User: The target is the toxin RelE3: MYRIVLTKRAEKSFTALPEDIQSRCGDILDELQYSFAPIRLDIIKLKGHTDTYRIRLGDWRIIYNVDKKNKLIIVYDILPRKTAYRGLKR
The starting design is a nanobody: EVQLVESGGGLVQPGGSLTLSCAASGFAVSKSLNAWYRQAPGKKRELVAGVDDDGGTYYMDSVKGRFTISRDNAKNSVYLQMNSLRAEDTAVYYCAAKELENLFNGYWGQGTLVTVSS

Computed backbone of the complex, before any changes:
Amino acid sequence: MYRIVLTKRAEKSFTALPEDIQSRCGDILDELQYSFAPIRLDIIKLKGHTDTYRIRLGDWRIIYNVDKKNKLIIVYDILPRKTAYRGLKR
Amino acid sequence: EVQLVESGGGLVQPGGSLTLSCAASGFAVSKSLNAWYRQAPGKKRELVAGVDDDGGTYYMDSVKGRFTISRDNAKNSVYLQMNSLRAEDTAVYYCAAKELENLFNGYWGQGTLVTVSS
């Protein structure tokens, strides 16, 4: 099973989410303990970043890194769709 | 061209056993993540068991010790051995997969019904 660790930034982002989104995010993090890429979720591997992935959660995105050797998943941030898109657009 | 076909569902008494089979075509199970999900009436689809990319298996607590997932790469198939079945295991069981080369798209079978009843 993977150990899930949130960065300080991800913790702040999580606590700022609407309550229903926090609940859905928690369910996703629980499933990530079993699989780095749960089949029911929309996941993209981020190009240019080692073992870094993005999960779609409604209007939000969960950005995480997978260390398979140490069975560790680090959640870097939880971003609004609009913020992530603007960054790519530039 | 991608297809997952489940079989082996049916009616069984509590304490009984069933083996579910999932035949895959159009992609290789050996280069995929594989899992079984289930959905009981009026409930959300839930993860049951899976095989990760290095062949490790995992199980939800509700089925651990009773269910065994396996994969036969030569037959391009995934199996779920279900032992000590309980009424709460009654659900439609779905075989699911993602190719490691394309994690955006999940493949799903049509499901096979398992009914555990006296």
How does it sit on the target?

Reply: All structures and binding effects here come from computation rather than experiment. Numbering is sequential along each chain, not by an antibody scheme.

The nanobody covers the target's Y34 to L41 stretch. Binder A96, K98 and W108 gather around target I39, binder L33 rests against target F36 and A37, and binder L47, Y58 and M60 meet target Y34. In CDR2, D52 and D53 form salt bridges with target K71 and K68, respectively. In CDR3, F104 lies along target I43 and I44.

User: Where does A96I with A97F land relative to the start?

Reply: Far below it, with no reliable binding pose predicted. Binder A96 sits against target I39, which A97 only grazes, so the larger side chains may not fit.

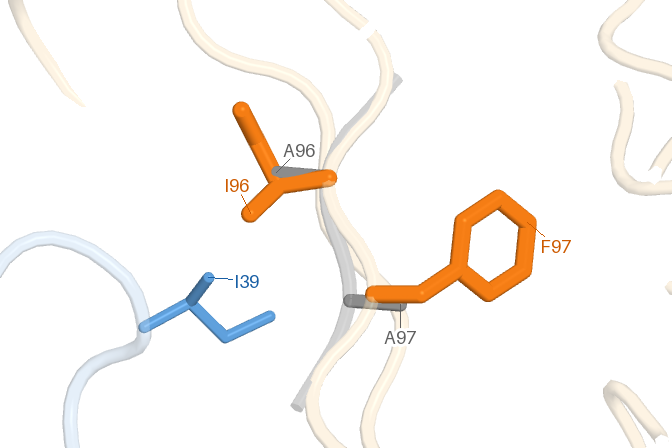
A96I and A97F near target I39, with old side chains gray, new ones orange and target residues blue. Each close-up shows one of several predicted models, with close polar atoms joined by dashes; the text follows the consensus of the predictions, so the two can differ.

User: Is L33Y with G106D predicted to strengthen or weaken binding?

Reply: Predicted to weaken it greatly. Binder L33 originally touches target F36 and A37, and G106 skims target I39. Added bulk or charge could be responsible, but the variant has no dependable pose to inspect.

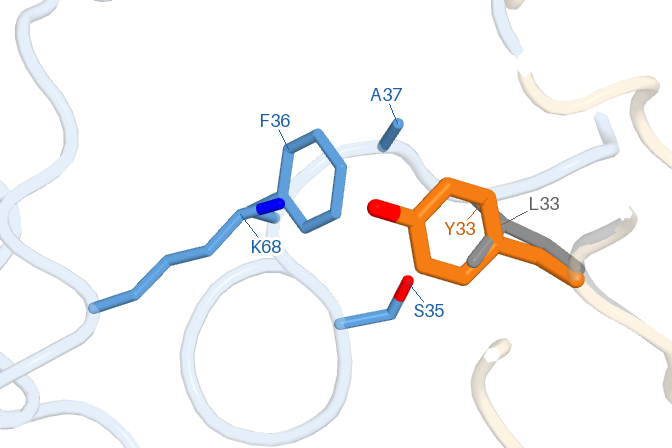
L33Y laid onto the earlier pose, beside target S35, F36, A37 and K68.

User: Up, down, or flat: binding after N34K and A96W?

Reply: Far down in the prediction, with no convincing placement. Both binder positions start near target I39, where a long lysine or bulky tryptophan may cause crowding.

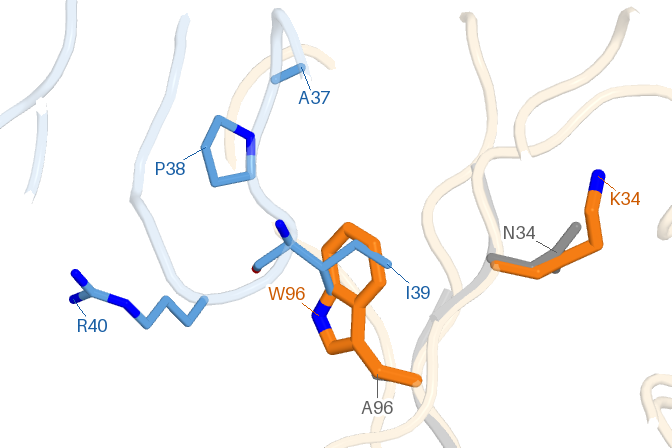
A96W and N34K laid onto the earlier pose, near target A37 to R40.

User: Where does D53I with L103H land?

Reply: Below the start, as modelled. Binder position 53 trades its salt bridge to target K68 for nonpolar contact with F36, and H103 loses the leucine's contacts with target A37 and Y53. Binder F104 also loses its backbone hydrogen bond to target I43. Either substitution could account for the decline.

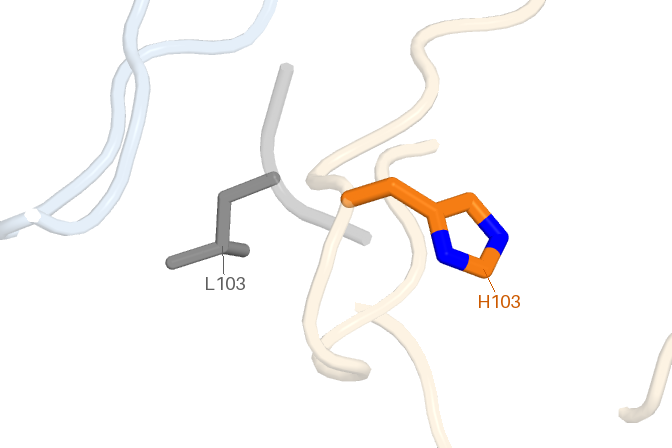
L103H, with the old binder laid onto the new pose.

User: Should L33N with G106S strengthen or weaken binding?

Reply: It is predicted to strengthen it, making this the best design so far. Binder N33 replaces the leucine's nonpolar contacts with hydrogen bonds to target S35 and the A37 backbone. Binder S106 bonds to the backbone of target I39, which glycine hardly reaches. Meanwhile, binder D52 turns to target S35, and binder D54 takes over the salt bridge to K71.

Small polar side chains seem to suit this loop's available backbone groups, though neither substitution can be credited alone. Both carry forward.

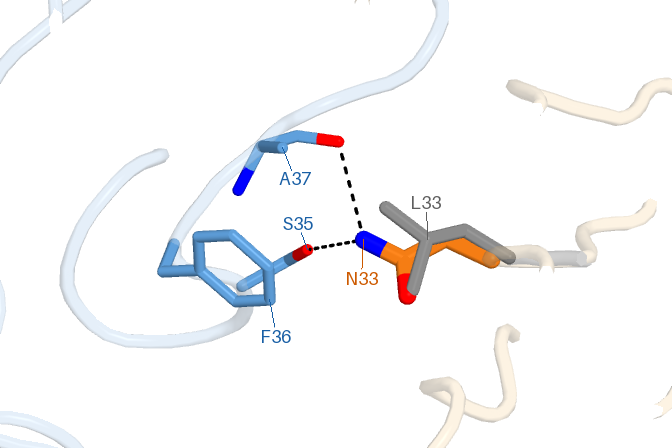
L33N beside target S35, F36 and A37.

User: Up, down, or flat after A35T, D52Y, D53Q and K98W?

Reply: Predicted binding is far down, and no trustworthy pose emerges. The substitutions remove the binder side chains that bond to target S35, K68 and the L41 backbone, and add bulk near target I39. Their effects cannot be separated.

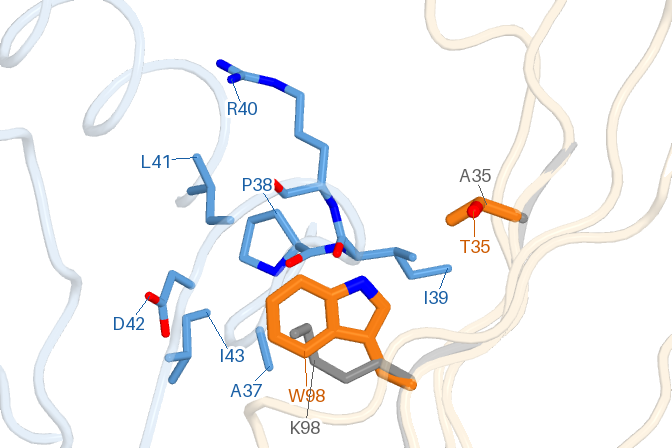
K98W and A35T laid onto the earlier pose, along target A37 to I43.

User: Where does D52E with G56T land relative to the best design so far?

Reply: Above it in the prediction, so both are kept. Binder E52 retains the hydrogen bond to target S35 and adds one to the F36 backbone, plausibly through its longer reach. Binder T56 hydrogen-bonds to target K71, where glycine has no lasting contact.

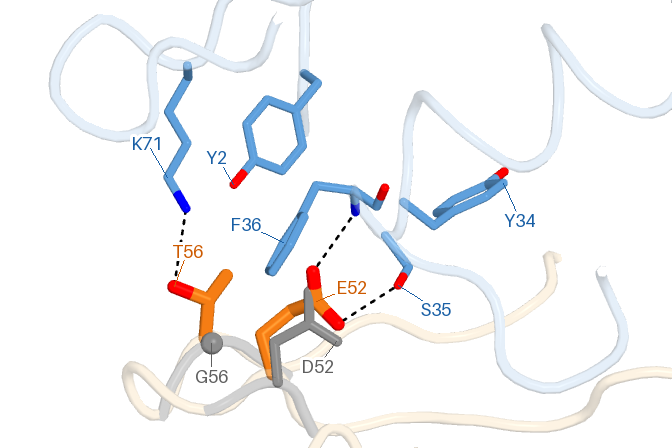
D52E and G56T with target Y2, Y34, S35, F36 and K71.

User: Is Y59F with K98M expected to strengthen or weaken binding?

Reply: Expected to weaken it greatly. Binder position 59 only brushes target Y34 either way. M98 still lies against target A37 and I39, but lacks lysine's amino group and loses the hydrogen bond to the target's L41 backbone. That seems the likelier cause, and binder N33 also loses its bond to target A37.

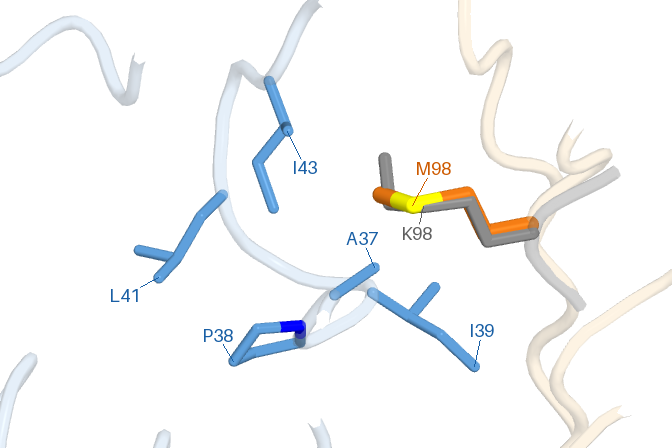
K98M among target A37, P38, I39, L41 and I43.

User: Up, down, or flat with N33I and K98A?

Reply: Far down, as computed. Binder I33 touches target F36 and I39, but its side chain cannot make asparagine's hydrogen bonds. Binder A98 reaches only target I39, and binder E52 lets go of target S35 and F36. Nonpolar contact appears a poor replacement for this polar network.

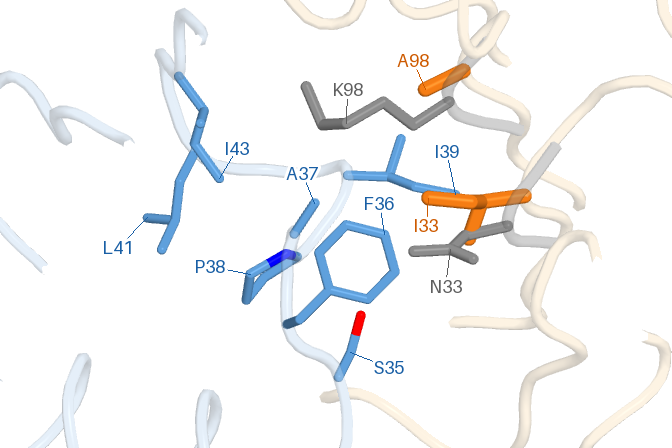
N33I and K98A with target S35 to I39, L41 and I43.

User: Where does the design with L100V, E101D, L103E and F104L land?

Reply: It is predicted above the best design so far, and all four substitutions carry forward. Binder L104 keeps the phenylalanine's contacts with target K45 and Y53 while exchanging A37 for I43 and I44, perhaps fitting that strand more snugly. Binder V100 still meets target F36, and binder D101 and E103 make little or no contact. Position 104 shows the clearest change, but its contribution is not isolated.

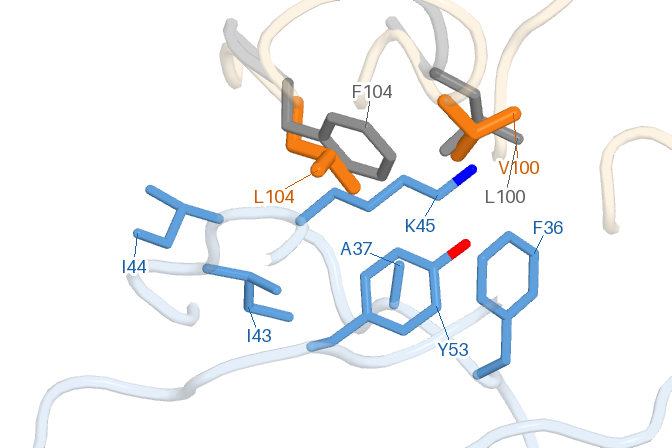
F104L and L100V with target F36, A37, I43 to K45 and Y53.

User: Do T56D, K98V, L104S and S106N strengthen or weaken binding?

Reply: They are predicted to weaken it sharply, leaving no credible pose. Binder V98 cannot supply lysine's bond to target L41, and S104 offers little nonpolar surface to the target's I43 to K45 strand. The substitutions near target K71 and I39 may also matter.

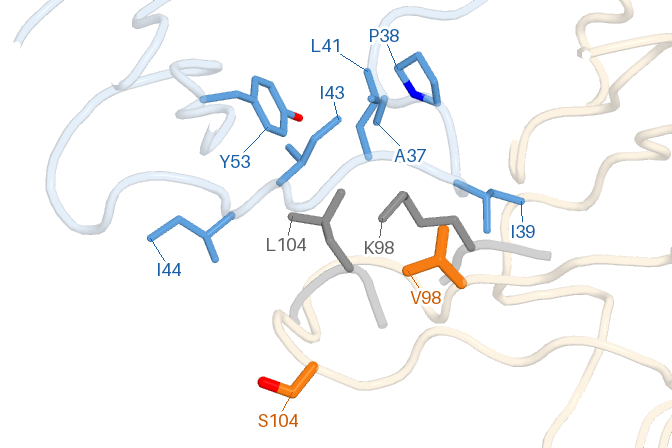
K98V and L104S with target A37 to I39, L41, I43, I44 and Y53.

User: Up, down, or flat after N34M and K98A?

Reply: Modelled binding is far down. Binder position 34 remains marginal to target I39, while A98 gives up target A37, P38 and L41. Binder N33 loses its hydrogen bonds too, suggesting that the lysine may help hold neighbouring contacts in place.

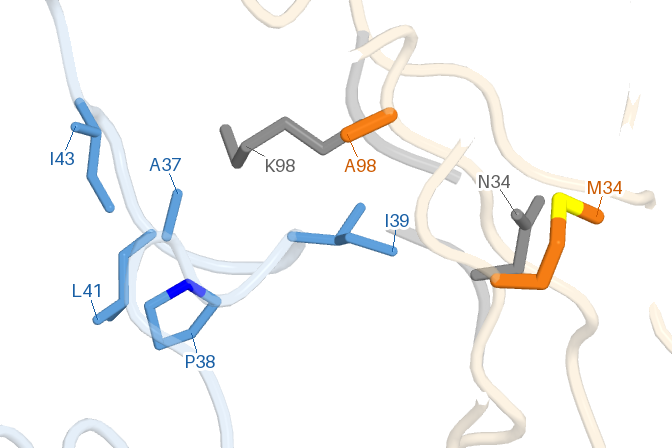
K98A and N34M near target A37 to I39, L41 and I43.

User: Where do D53E, D54G, Y58A and A97G put the design?

Reply: Far below the best design so far, by prediction. Binder E53 preserves the salt bridge to target K68, but G54 loses the one to target K71. Binder A58 still touches target Y34 but no longer S35, and G97 remains at the fringe of target I39. The missing charge and aromatic surface are both plausible causes.

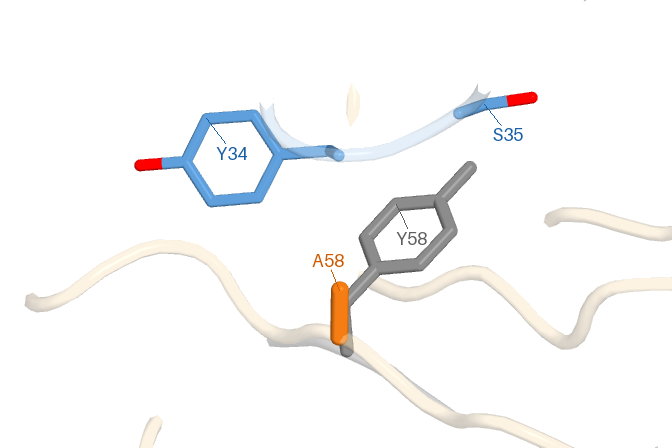
Y58A beside target Y34 and S35.

User: Would N33M, D53E, A97V and L104P strengthen or weaken binding?

Reply: The prediction is much weaker binding. Binder M33 leans on target F36 and A37 without asparagine's hydrogen bonds, and P104 withdraws from target I44, K45 and Y53, just skimming I43. Contacts at binder 53 and 97 are unchanged, so the other substitutions look more suspect.

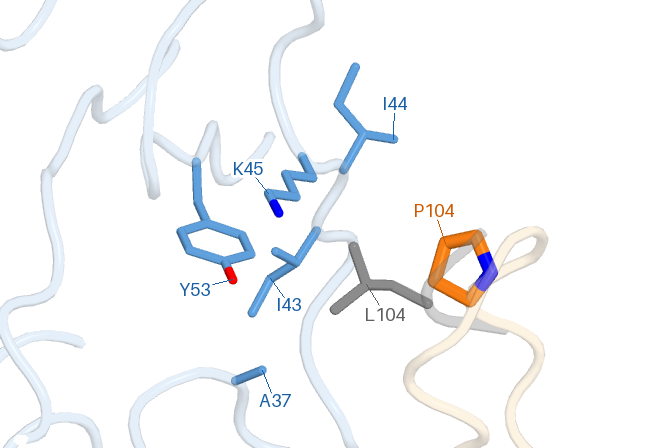
L104P with target A37, I43 to K45 and Y53.

User: Up, down, or flat for N33F, E52F, Y58M and A96M?

Reply: Far down, with no settled pose predicted. Phenylalanine side chains cannot reproduce the hydrogen bonds to target S35, F36 and A37, and the methionines may fit poorly against target Y34 and I39.

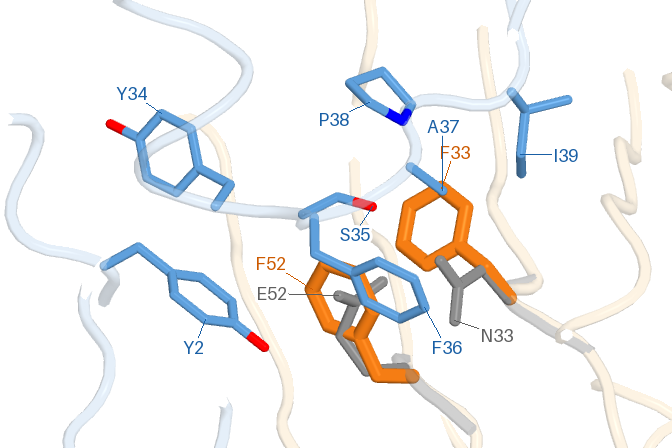
E52F and N33F laid onto the earlier pose, with target Y2 and Y34 to I39.

User: Where does N33I with S106N land?

Reply: Below the best design so far, as computed. Binder N106 keeps serine's bond to the target's I39 backbone, whereas I33 swaps hydrogen bonds for nonpolar contact with target F36, A37 and I39. This points to the loss of binder N33, without proving it responsible.

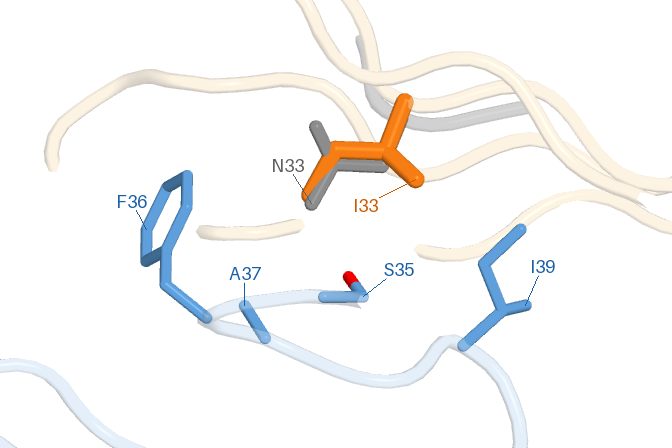
N33I beside target S35, F36, A37 and I39.

User: Is L104A with S106Q predicted to strengthen or weaken binding?

Reply: Predicted to weaken it greatly. Binder Q106 still bonds to the target's I39 backbone, but A104 loses the leucine's contacts with target I43 to K45 and Y53, probably because it is too short. Binder N33 and E52 also lose their bonds to target S35.

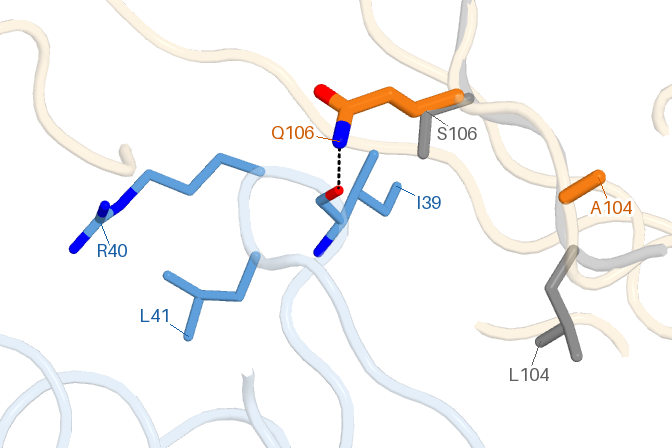
L104A and S106Q near target I39, R40 and L41, with the old binder laid onto the new pose.

User: Which design is best overall?

Reply: The one carrying L33N, D52E, G56T, L100V, E101D, L103E, F104L and G106S: EVQLVESGGGLVQPGGSLTLSCAASGFAVSKSNNAWYRQAPGKKRELVAGVEDDGTTYYMDSVKGRFTISRDNAKNSVYLQMNSLRAEDTAVYYCAAKEVDNELNSYWGQGTLVTVSS
It is predicted to be far better than the start, and its interface is modelled with confidence.

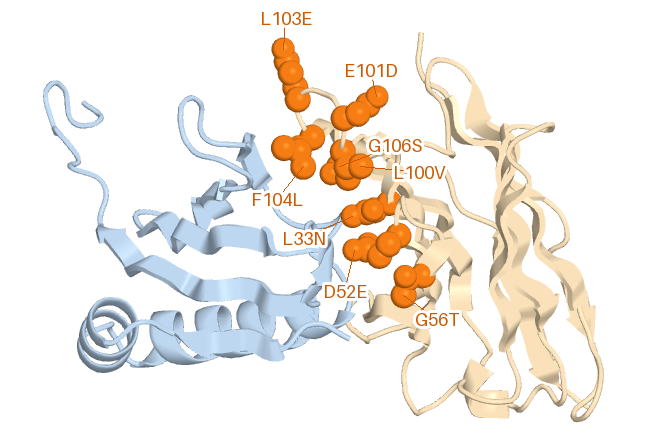
The final complex, with the target pale blue, the binder pale orange and side chains that differ from the start as orange spheres.

User: What does this target want from a binder?

Reply: The predictions favor hydrogen bonds to the target's S35 to L41 loop, especially its backbone. On the binder, that means asparagine at 33, glutamate at 52, lysine at 98 and a small polar residue such as serine at 106.

Around these, they favor acidic residues at binder 53 and 54 facing target K68 and K71, and a mid-sized hydrophobic leucine at 104 against target I43 to K45 and Y53. Binder Y58 and M60 cover target Y34, binder W108 covers target I39 and R40, and binder Y37 bonds to target E31, though M60, W108 and Y37 are never varied.

The predictions disfavor designs that replace binder K98, enlarge A96, make position 33 hydrophobic, or put alanine, serine or proline at 104. Because every design changes several residues together, these preferences for individual positions remain inferences.